# Nanobody design against a Trichuris molybdopterin synthase sulfur carrier subunit

The chosen site on the Trichuris molybdopterin synthase sulfur carrier subunit posed a problem of mixed chemistry. Its strands and loops placed hydrophobic side chains close to polar and acidic ones, so a binder had to cover the greasy parts without stranding groups that needed water or a hydrogen-bond partner. All structures and changes in binding described here were computed, and none was measured.

Target sequence: MDVDASTEQSQIFVKLLFFASARELAHCSSVRLPISIQAAHRKLTGGELKAFIVERFPRLTSIAESCLLAVALNYVDTDDSVELYDGVEVALIPPISGG

Starting nanobody (VHH): QVQLQESGGGLVQAGGSLRLSCAASGNIGSNFLLGWYRQAPGKEREFVAGIGRKLTRYADSVKGRFTISRDNAKNTVYLQMNSLKPEDTAVYYCAALNLLTMGSYWGQGTQVTVSS

Backbone model:
């Protein structure tokens, strides 16, 4: 029996977490961010994922280059391949300025 | 609640080694991102090394010289620093980020001074 195409997931939702100044710039501490199934399947790099996030949250542009990225409780470097699935935590962690 | 206490800093000659420890009070289980940051005089605090569930990450300036590790039984995070350079001189801070609660916890810092 063929599965109705309308029941297939066309997107996943990642749980995007904003720490420190990222929270101030995003005006929230967390948000569910939709990502197309095609993008999730493509296995984005950390740099591509960060760019995707900044495209949707342009106010983060000023800190984006310096932000650390973590996916599923692992730090992710610019060239690392990331595994995205529905509900995965994605954290943006800017460096903390000292006084 | 988590409290962090760094130790193991000190004065060392260039090329030497130090091992920093960060003892946590309270549970720093699998829902935490752990890391080391440093702040040199007159500079912004910068990321040095981090360890998540199983993967590590290093700043480019310390790759190949520093190693982060954790001992869950001792509730402790370590930073092994080899081939130290004068530019590594800074106060080193341990950090723990709880991704479930969004809590951030920091130690008071330990001074590392590398003489030329």
């Amino acid at each position: 029996m063929d599965v109705d195409a309308s029941t297939e997931q066309s997107q996943i939702f990642v749980k995007l977490l904003f720490f420190a100044s990222a929270r101030e710039l995003a005006h929230c501490s967390s948000v569910r961010l939709p990502i197309s199934i095609q993008a999730a399947h493509r296995k984005l790099t950390g740099g591509e994922l960060k760019a995707f996030i900044v495209e949707r949250f342009p106010r983060l542009t000023s800190i984006a280059e310096s932000c650390l990225l973590a996916v599923a409780l692992n730090y992710v470097d610019t060239d690392d391949s990331v595994e995205l699935y529905d509900g995965v935590e994605v954290a943006l962690i800017p460096p903390i300025s000292g006084g | 609640q988590v409290q962090l206490q760094e130790s193991g800093g000190g004065l060392v000659q260039a090329g030497g080694s130090l091992r920093l420890s960060c003892a946590a009070s309270g549970n720093i289980g699998s829902n935490f991102l752990l890391g080391w940051y440093r702040q040199a005089p007159g500079k912004e605090r910068e990321f040095v090394a981090g360890i998540g569930r199983k993967l590590t990450r290093y700043a480019d300036s310390v790759k190949g010289r520093f190693t982060i590790s954790r001992d869950n039984a001792k509730n402790t995070v370590y930073l092994q620093m080899n081939s130290l350079k004068p530019e590594d001189t800074a106060v080193y801070y341990c950090a723990a980020l709880n991704l479930l609660t969004m809590g951030s916890y920091w130690g008071q810092g330990t001074q590392v001074t590398v003489s030329s």

Residues are numbered sequentially along each chain, without an antibody numbering scheme. Mutations always belong to the nanobody, and target residues are marked as such. Each round was built on and compared with the current lead, initially the starting design.

## 1. L33R/G50Y

L33 in CDR1 rested on target A70, L73 and Y75, while G50 in CDR2 only grazed target Y75. The variant ranked much worse and was dropped. No reliable complex was predicted. A charge in a hydrophobic contact and a large ring in place of glycine were both plausible causes.

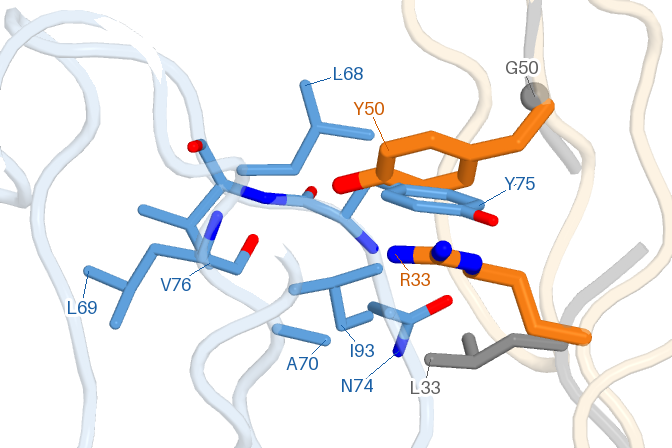
L33R/G50Y laid onto the earlier design's pose near target A70 and Y75, with old side chains gray, new ones orange and target residues blue. Dashes in these pictures mark polar contacts in a single prediction; the description keeps to bonds found in a majority of the models.

## 2. S30T/L55Y

S30 in CDR1 brushed target L73, and L55 in CDR2 lay against target N74, with a backbone hydrogen bond to it. The pair was predicted to be harmless but no improvement, so the lead stood. T30 and Y55 repeated the old contacts, suggesting that their extra bulk found nothing useful to cover.

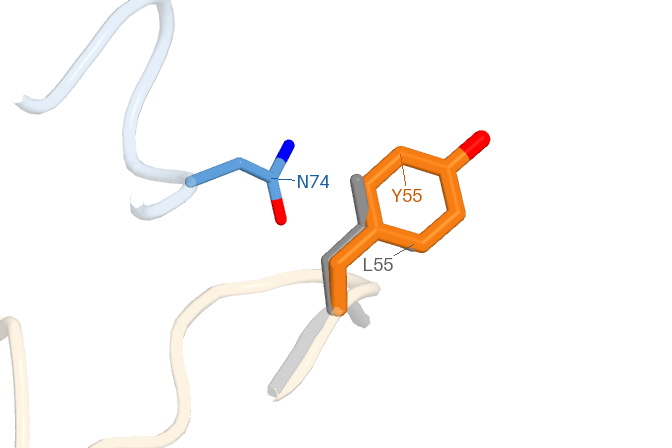
L55Y beside target N74.

## 3. L33F/S104L

These mutations replaced L33, seated on target A70, L73 and Y75, and CDR3 residue S104, which skimmed target F19. They were predicted to be very harmful and were discarded. The model could not place the nanobody with confidence. Either larger side chain might have crowded the interface.

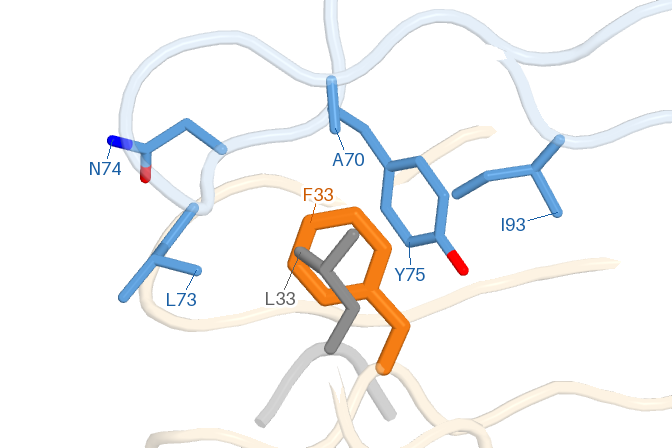
L33F among target A70, L73 and Y75.

## 4. L33F/R53Y

The same substitution over target A70, L73 and Y75 was paired with a change at R53 in CDR2. That arginine leaned on target L73, paired with it backbone to backbone, and made a backbone hydrogen bond to target N74. The design ranked far below the lead, again without a dependable pose. Suspicion fell on the shared F33, although it had not been tested alone.

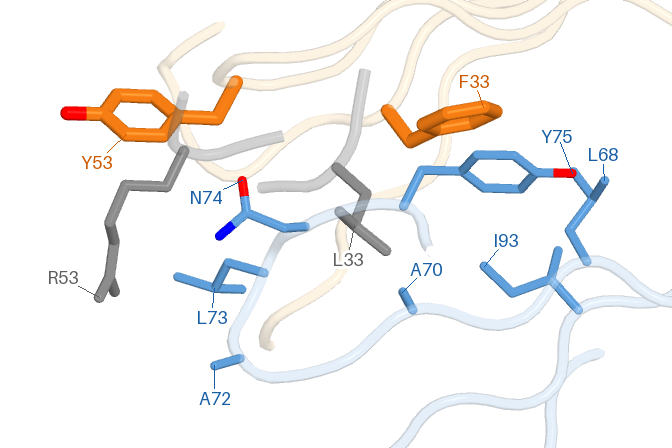
L33F/R53Y near target L73, N74 and Y75.

## 5. G35T/I51V

G35 in CDR1 had no consistent target contact, and I51 in CDR2 lightly touched target Y75. This variant ranked worse and was set aside. T35 gained a hydrogen bond to target Y75, V51 kept the light touch, and nanobody L99 was in contact with target A91. These contacts did not explain the decline.

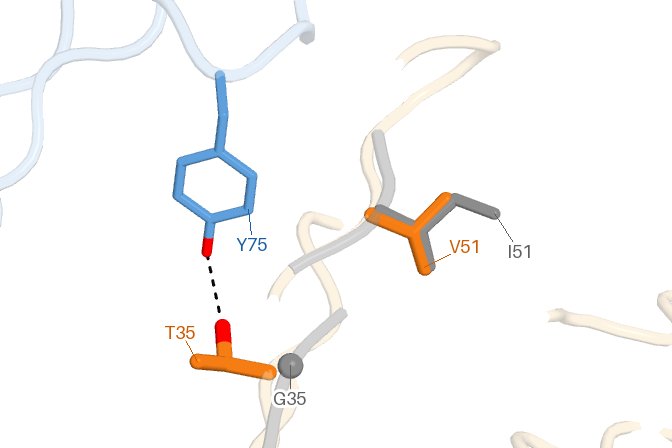
G35T/I51V near target Y75.

## 6. L55R/R57K

In CDR2, L55 met target N74 through packing and a backbone hydrogen bond. R57 lay against target Y75 and D77 and formed a salt bridge with the latter. The pair was predicted to be helpful and became the current lead.

R55 kept the target N74 contacts and added a salt bridge to target D80. K57 preserved the bridge to target D77 while packing against target L68 and Y75. Each aspartate now faced a positive CDR2 side chain, a likely source of the gain, though the mutations were not separated.

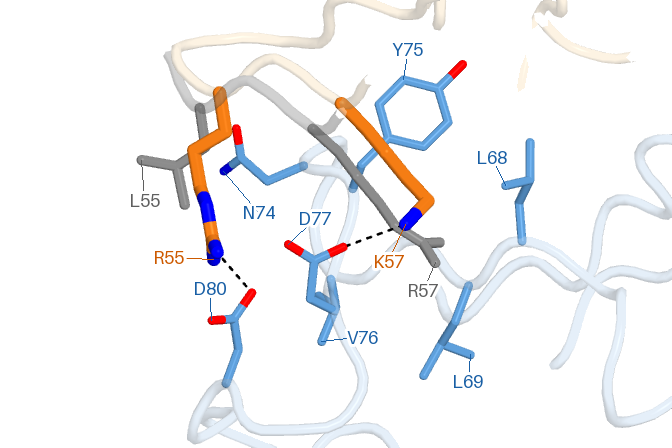
L55R/R57K with target L68, N74, Y75, D77 and D80.

## 7. N98R/L99F

In CDR3, N98 was only just in reach of target F19, whereas L99 sat among target L17, F19, L73 and A91. The variant ranked better, and both mutations were carried forward.

F99 retained those neighbors and extended to target A70 and E89, while R98 remained peripheral. Elsewhere, nanobody L33 picked up target N74 and framework R45 met target S97. The broad ring probably filled this largely hydrophobic patch more completely, but a contribution from R98 could not be excluded.

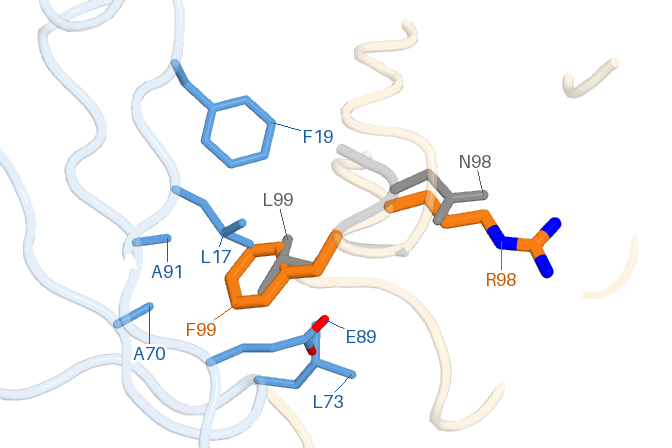
N98R/L99F near target L17, F19, L73 and A91.

## 8. R55K/F99K

R55 bridged to target D80 and held target N74, and F99 covered target L17, F19, A70, L73, E89 and A91. Putting lysine at both positions was predicted to be severely harmful, and the lead was unchanged.

K55 kept only the salt bridge, and K99 touched only target E89. Nanobody L33 lost target N74, while nanobody L34 and F47 lost their hold on target Y75. Charged lysine was presumably a poor cover for the hydrophobic patch, even with a glutamate nearby, though the losses at position 55 may also have mattered.

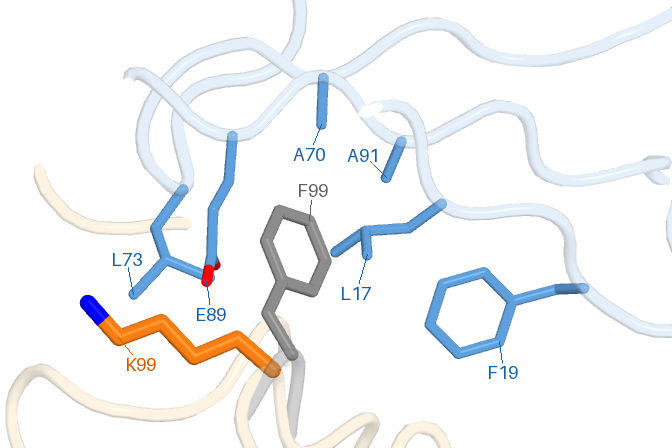
F99K amid target L17, F19, L73, E89 and A91.

## 9. R53V/G103V

R53 packed against target L73 and made backbone hydrogen bonds to target L73 and N74. G103 in CDR3 grazed target F19. The double valine ranked worse and was not kept. Both positions retained their contacts, leaving the result unexplained, although a branched side chain replacing glycine might have strained CDR3.

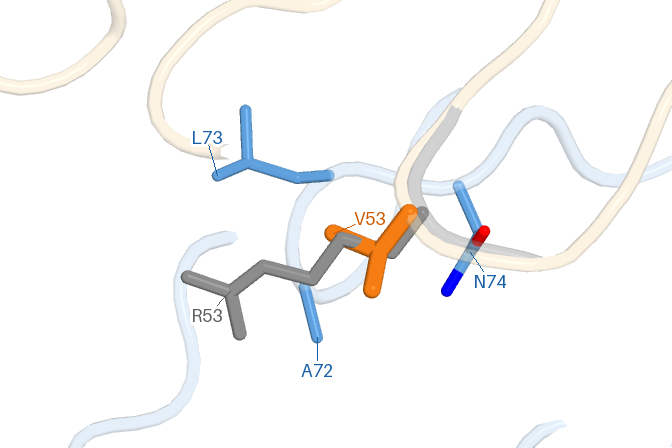
R53V beside target A72, L73 and N74.

## 10. L97F/M102V

In CDR3, L97 rested against target F19 and I93, and M102 stretched across target L17, F18, F19 and S29. This design ranked better and took over as the current lead.

F97 kept the same partners. V102 gave up target F18 but gained a backbone hydrogen bond to target R23. The contacts of nanobody R45 with target S97 and of F99 with target A70 disappeared. Fuller aromatic packing at 97, a better-seated loop at 102, or both may have outweighed those losses.

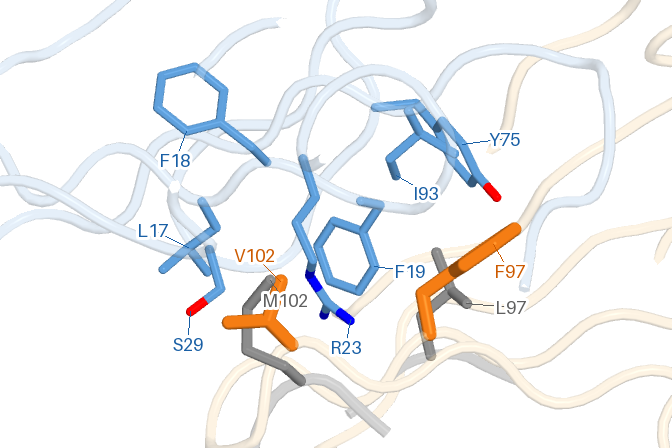
L97F/M102V with target L17, F19, R23, S29 and I93.

## 11. G50V/I51T

Both original CDR2 residues made only glancing contact with target Y75. The mutations were predicted to be strongly harmful and were rejected. V50 now pressed against target Y75 and T51 had no steady contact, while nanobody L33 lost target A70, N74 and Y75. Valine may have taken up space needed for close approach, or threonine may have weakened the nanobody's own packing.

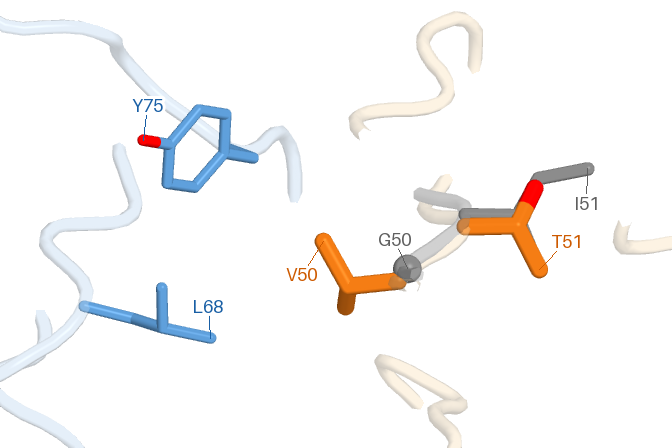
G50V/I51T near target L68 and Y75.

## 12. G52Y/R55L

G52 in CDR2 lay just within reach of target L73, N74 and Y75, and R55 engaged target N74 and D80. The variant ranked far worse and was abandoned, with no trustworthy pose. Leucine could not form the salt bridge, but it had been compatible with the starting complex, making crowding by Y52 the likelier reason for losing the pose.

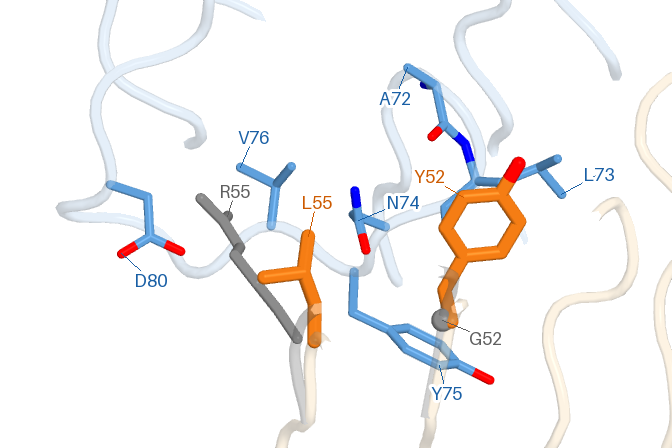
G52Y/R55L laid onto the earlier design's pose near target L73, N74, Y75 and D80.

## 13. F99I/V102E

F99 contacted target L17, F19, L73, E89 and A91. V102 lay on target L17, F19 and S29, with a backbone hydrogen bond to target R23. The replacements ranked much worse and were not adopted.

I99 no longer reached target A91, E102 lost target S29 but kept the hydrogen bond, and nanobody F47 left target Y75. Reduced coverage and a carboxylate beside hydrophobic residues could each have been costly.

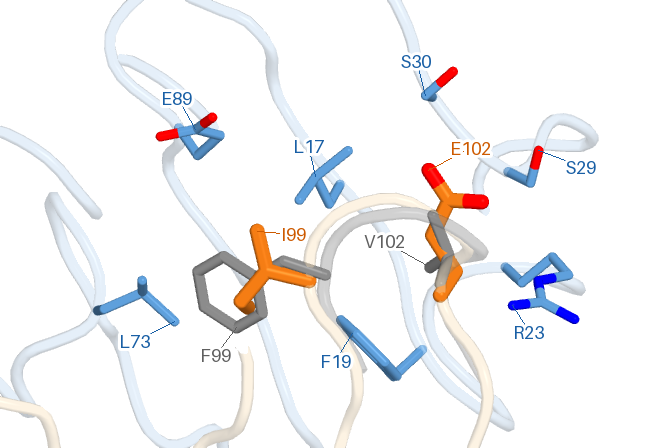
F99I/V102E near target L17, F19, R23 and L73.

## 14. F99L/V102M

This round restored the starting residues at F99, on the patch around target L17, F19 and L73, and at V102, beside target F19, R23 and S29. The reversion was predicted to be very harmful, so the lead stayed.

L99 touched the same residues as phenylalanine had. M102 regained target F18 but lost the hydrogen bond to target R23, and nanobody F47 lost target Y75. Because F97 and R98 were still present, the drop showed that F99, V102 or their combination mattered in this design.

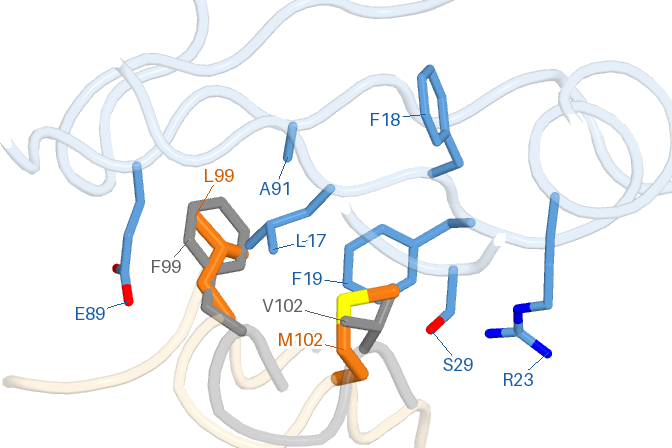
F99L/V102M with target L17, F18, F19, R23 and A91.

## 15. N31D/L33I

In CDR1, N31 skimmed target L73, and L33 contacted target A70, L73, N74 and Y75. The variant ranked level with the lead and did not replace it. D31 stayed marginal, while I33 kept target L73 and Y75 and traded target A70 and N74 for I93. An aliphatic side chain of the same size apparently fitted about as well.

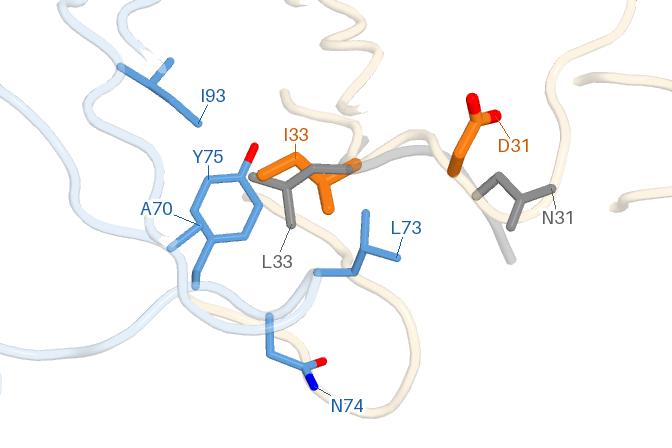
N31D/L33I near target L73, Y75 and I93.

## 16. G50S/G52F

G50 lightly touched target Y75, and G52 skirted target L73, N74 and Y75. Replacing both glycines was predicted to be highly harmful, and neither change was kept. No confident complex emerged. The faint contacts of these glycines may have reflected a fit too close for side chains.

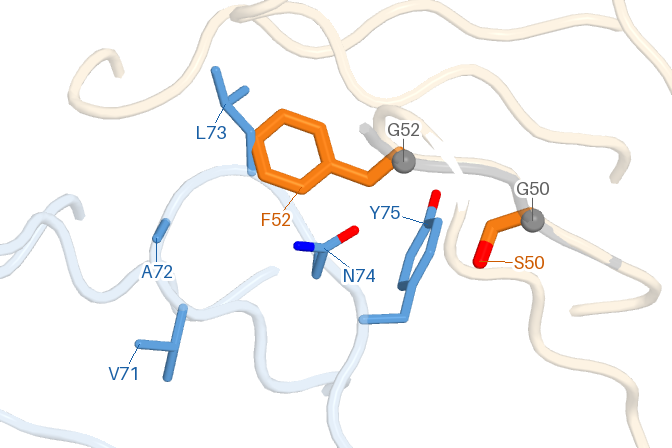
G50S/G52F laid onto the earlier design's pose near target L73, N74 and Y75.

## 17. G50S/F97Y

G50 bordered target Y75, and F97 lay against target F19 and I93. Although both changes were chemically modest, the design ranked far worse and was dropped.

S50 and Y97 kept the old contacts, but nanobody L33 lost target A70 and N74, and nanobody L34 lost its backbone hydrogen bond to target Y75. Serine may have pushed the surfaces apart, or the tyrosine hydroxyl may have suited its hydrophobic surroundings poorly.

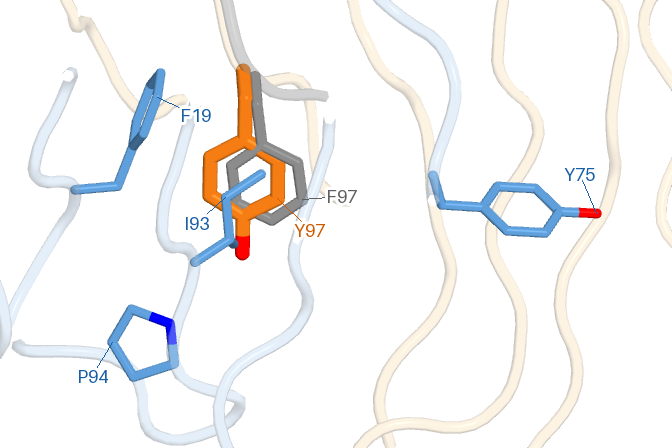
F97Y beside target F19, Y75 and I93.

## 18. L33F/K54Y

L33 sat against target A70, L73, N74 and Y75, and K54 in CDR2 made a backbone hydrogen bond to target N74. The pair ranked well below the lead, a large drop, and was discarded.

F33 added target I93 and Y54 kept its bond, yet backbone hydrogen bonds from nanobody L34 to target Y75 and from R53 to target N74 vanished. The ring at 33 may have wedged the chains apart, consistent with both earlier F33 variants, though Y54 could have contributed.

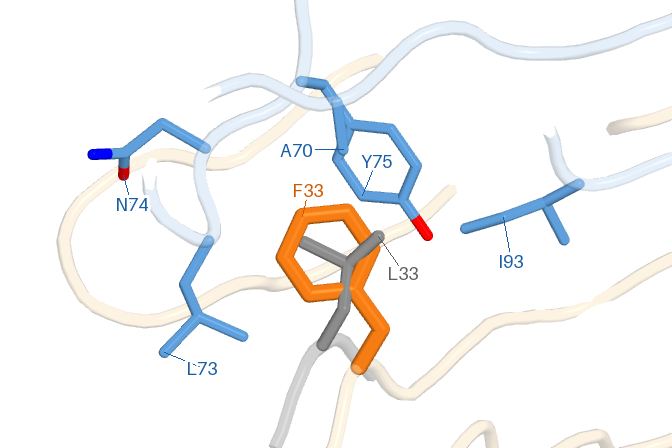
L33F among target A70, L73, N74, Y75 and I93.

## The resulting design

The best design was the lead from round 10, carrying L55R/R57K/L97F/N98R/L99F/M102V. It ranked far better than the start, and its interface was predicted with confidence.

Final sequence: QVQLQESGGGLVQAGGSLRLSCAASGNIGSNFLLGWYRQAPGKEREFVAGIGRKRTKYADSVKGRFTISRDNAKNTVYLQMNSLKPEDTAVYYCAAFRFLTVGSYWGQGTQVTVSS

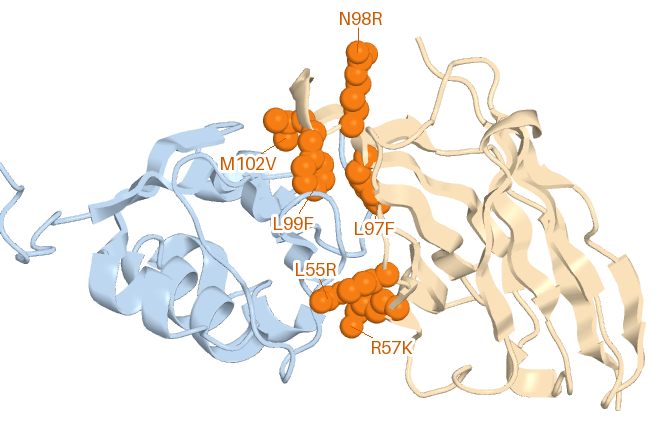
The whole final complex, with the target pale blue, the nanobody pale orange and side chains that differ from the start as orange spheres.

## What the predictions favored

The predictions favored hydrophobic CDR3 residues over target L17, F19, L73, A91 and I93: phenylalanine at 97 and 99, and compact valine at 102, with its backbone hydrogen bond to target R23. In CDR2, they favored positive side chains, R55 and K57, opposite target D80 and D77. The target L73–Y75 loop was held by backbone hydrogen bonds involving nanobody residues 34 and 53–55, with leucine or isoleucine suiting position 33. Framework Y37, F47 and W106 added packing against target P95, L68/Y75 and S97, respectively.

The changes to avoid were any side chain at 50 or 52, phenylalanine or arginine at 33, charge at 99 or 102, and smaller aliphatic residues at 99. All were tested in pairs, so these individual preferences remained inferences. Extra contacts were no guarantee of better predicted binding, particularly when the existing hold on target N74 and Y75 loosened.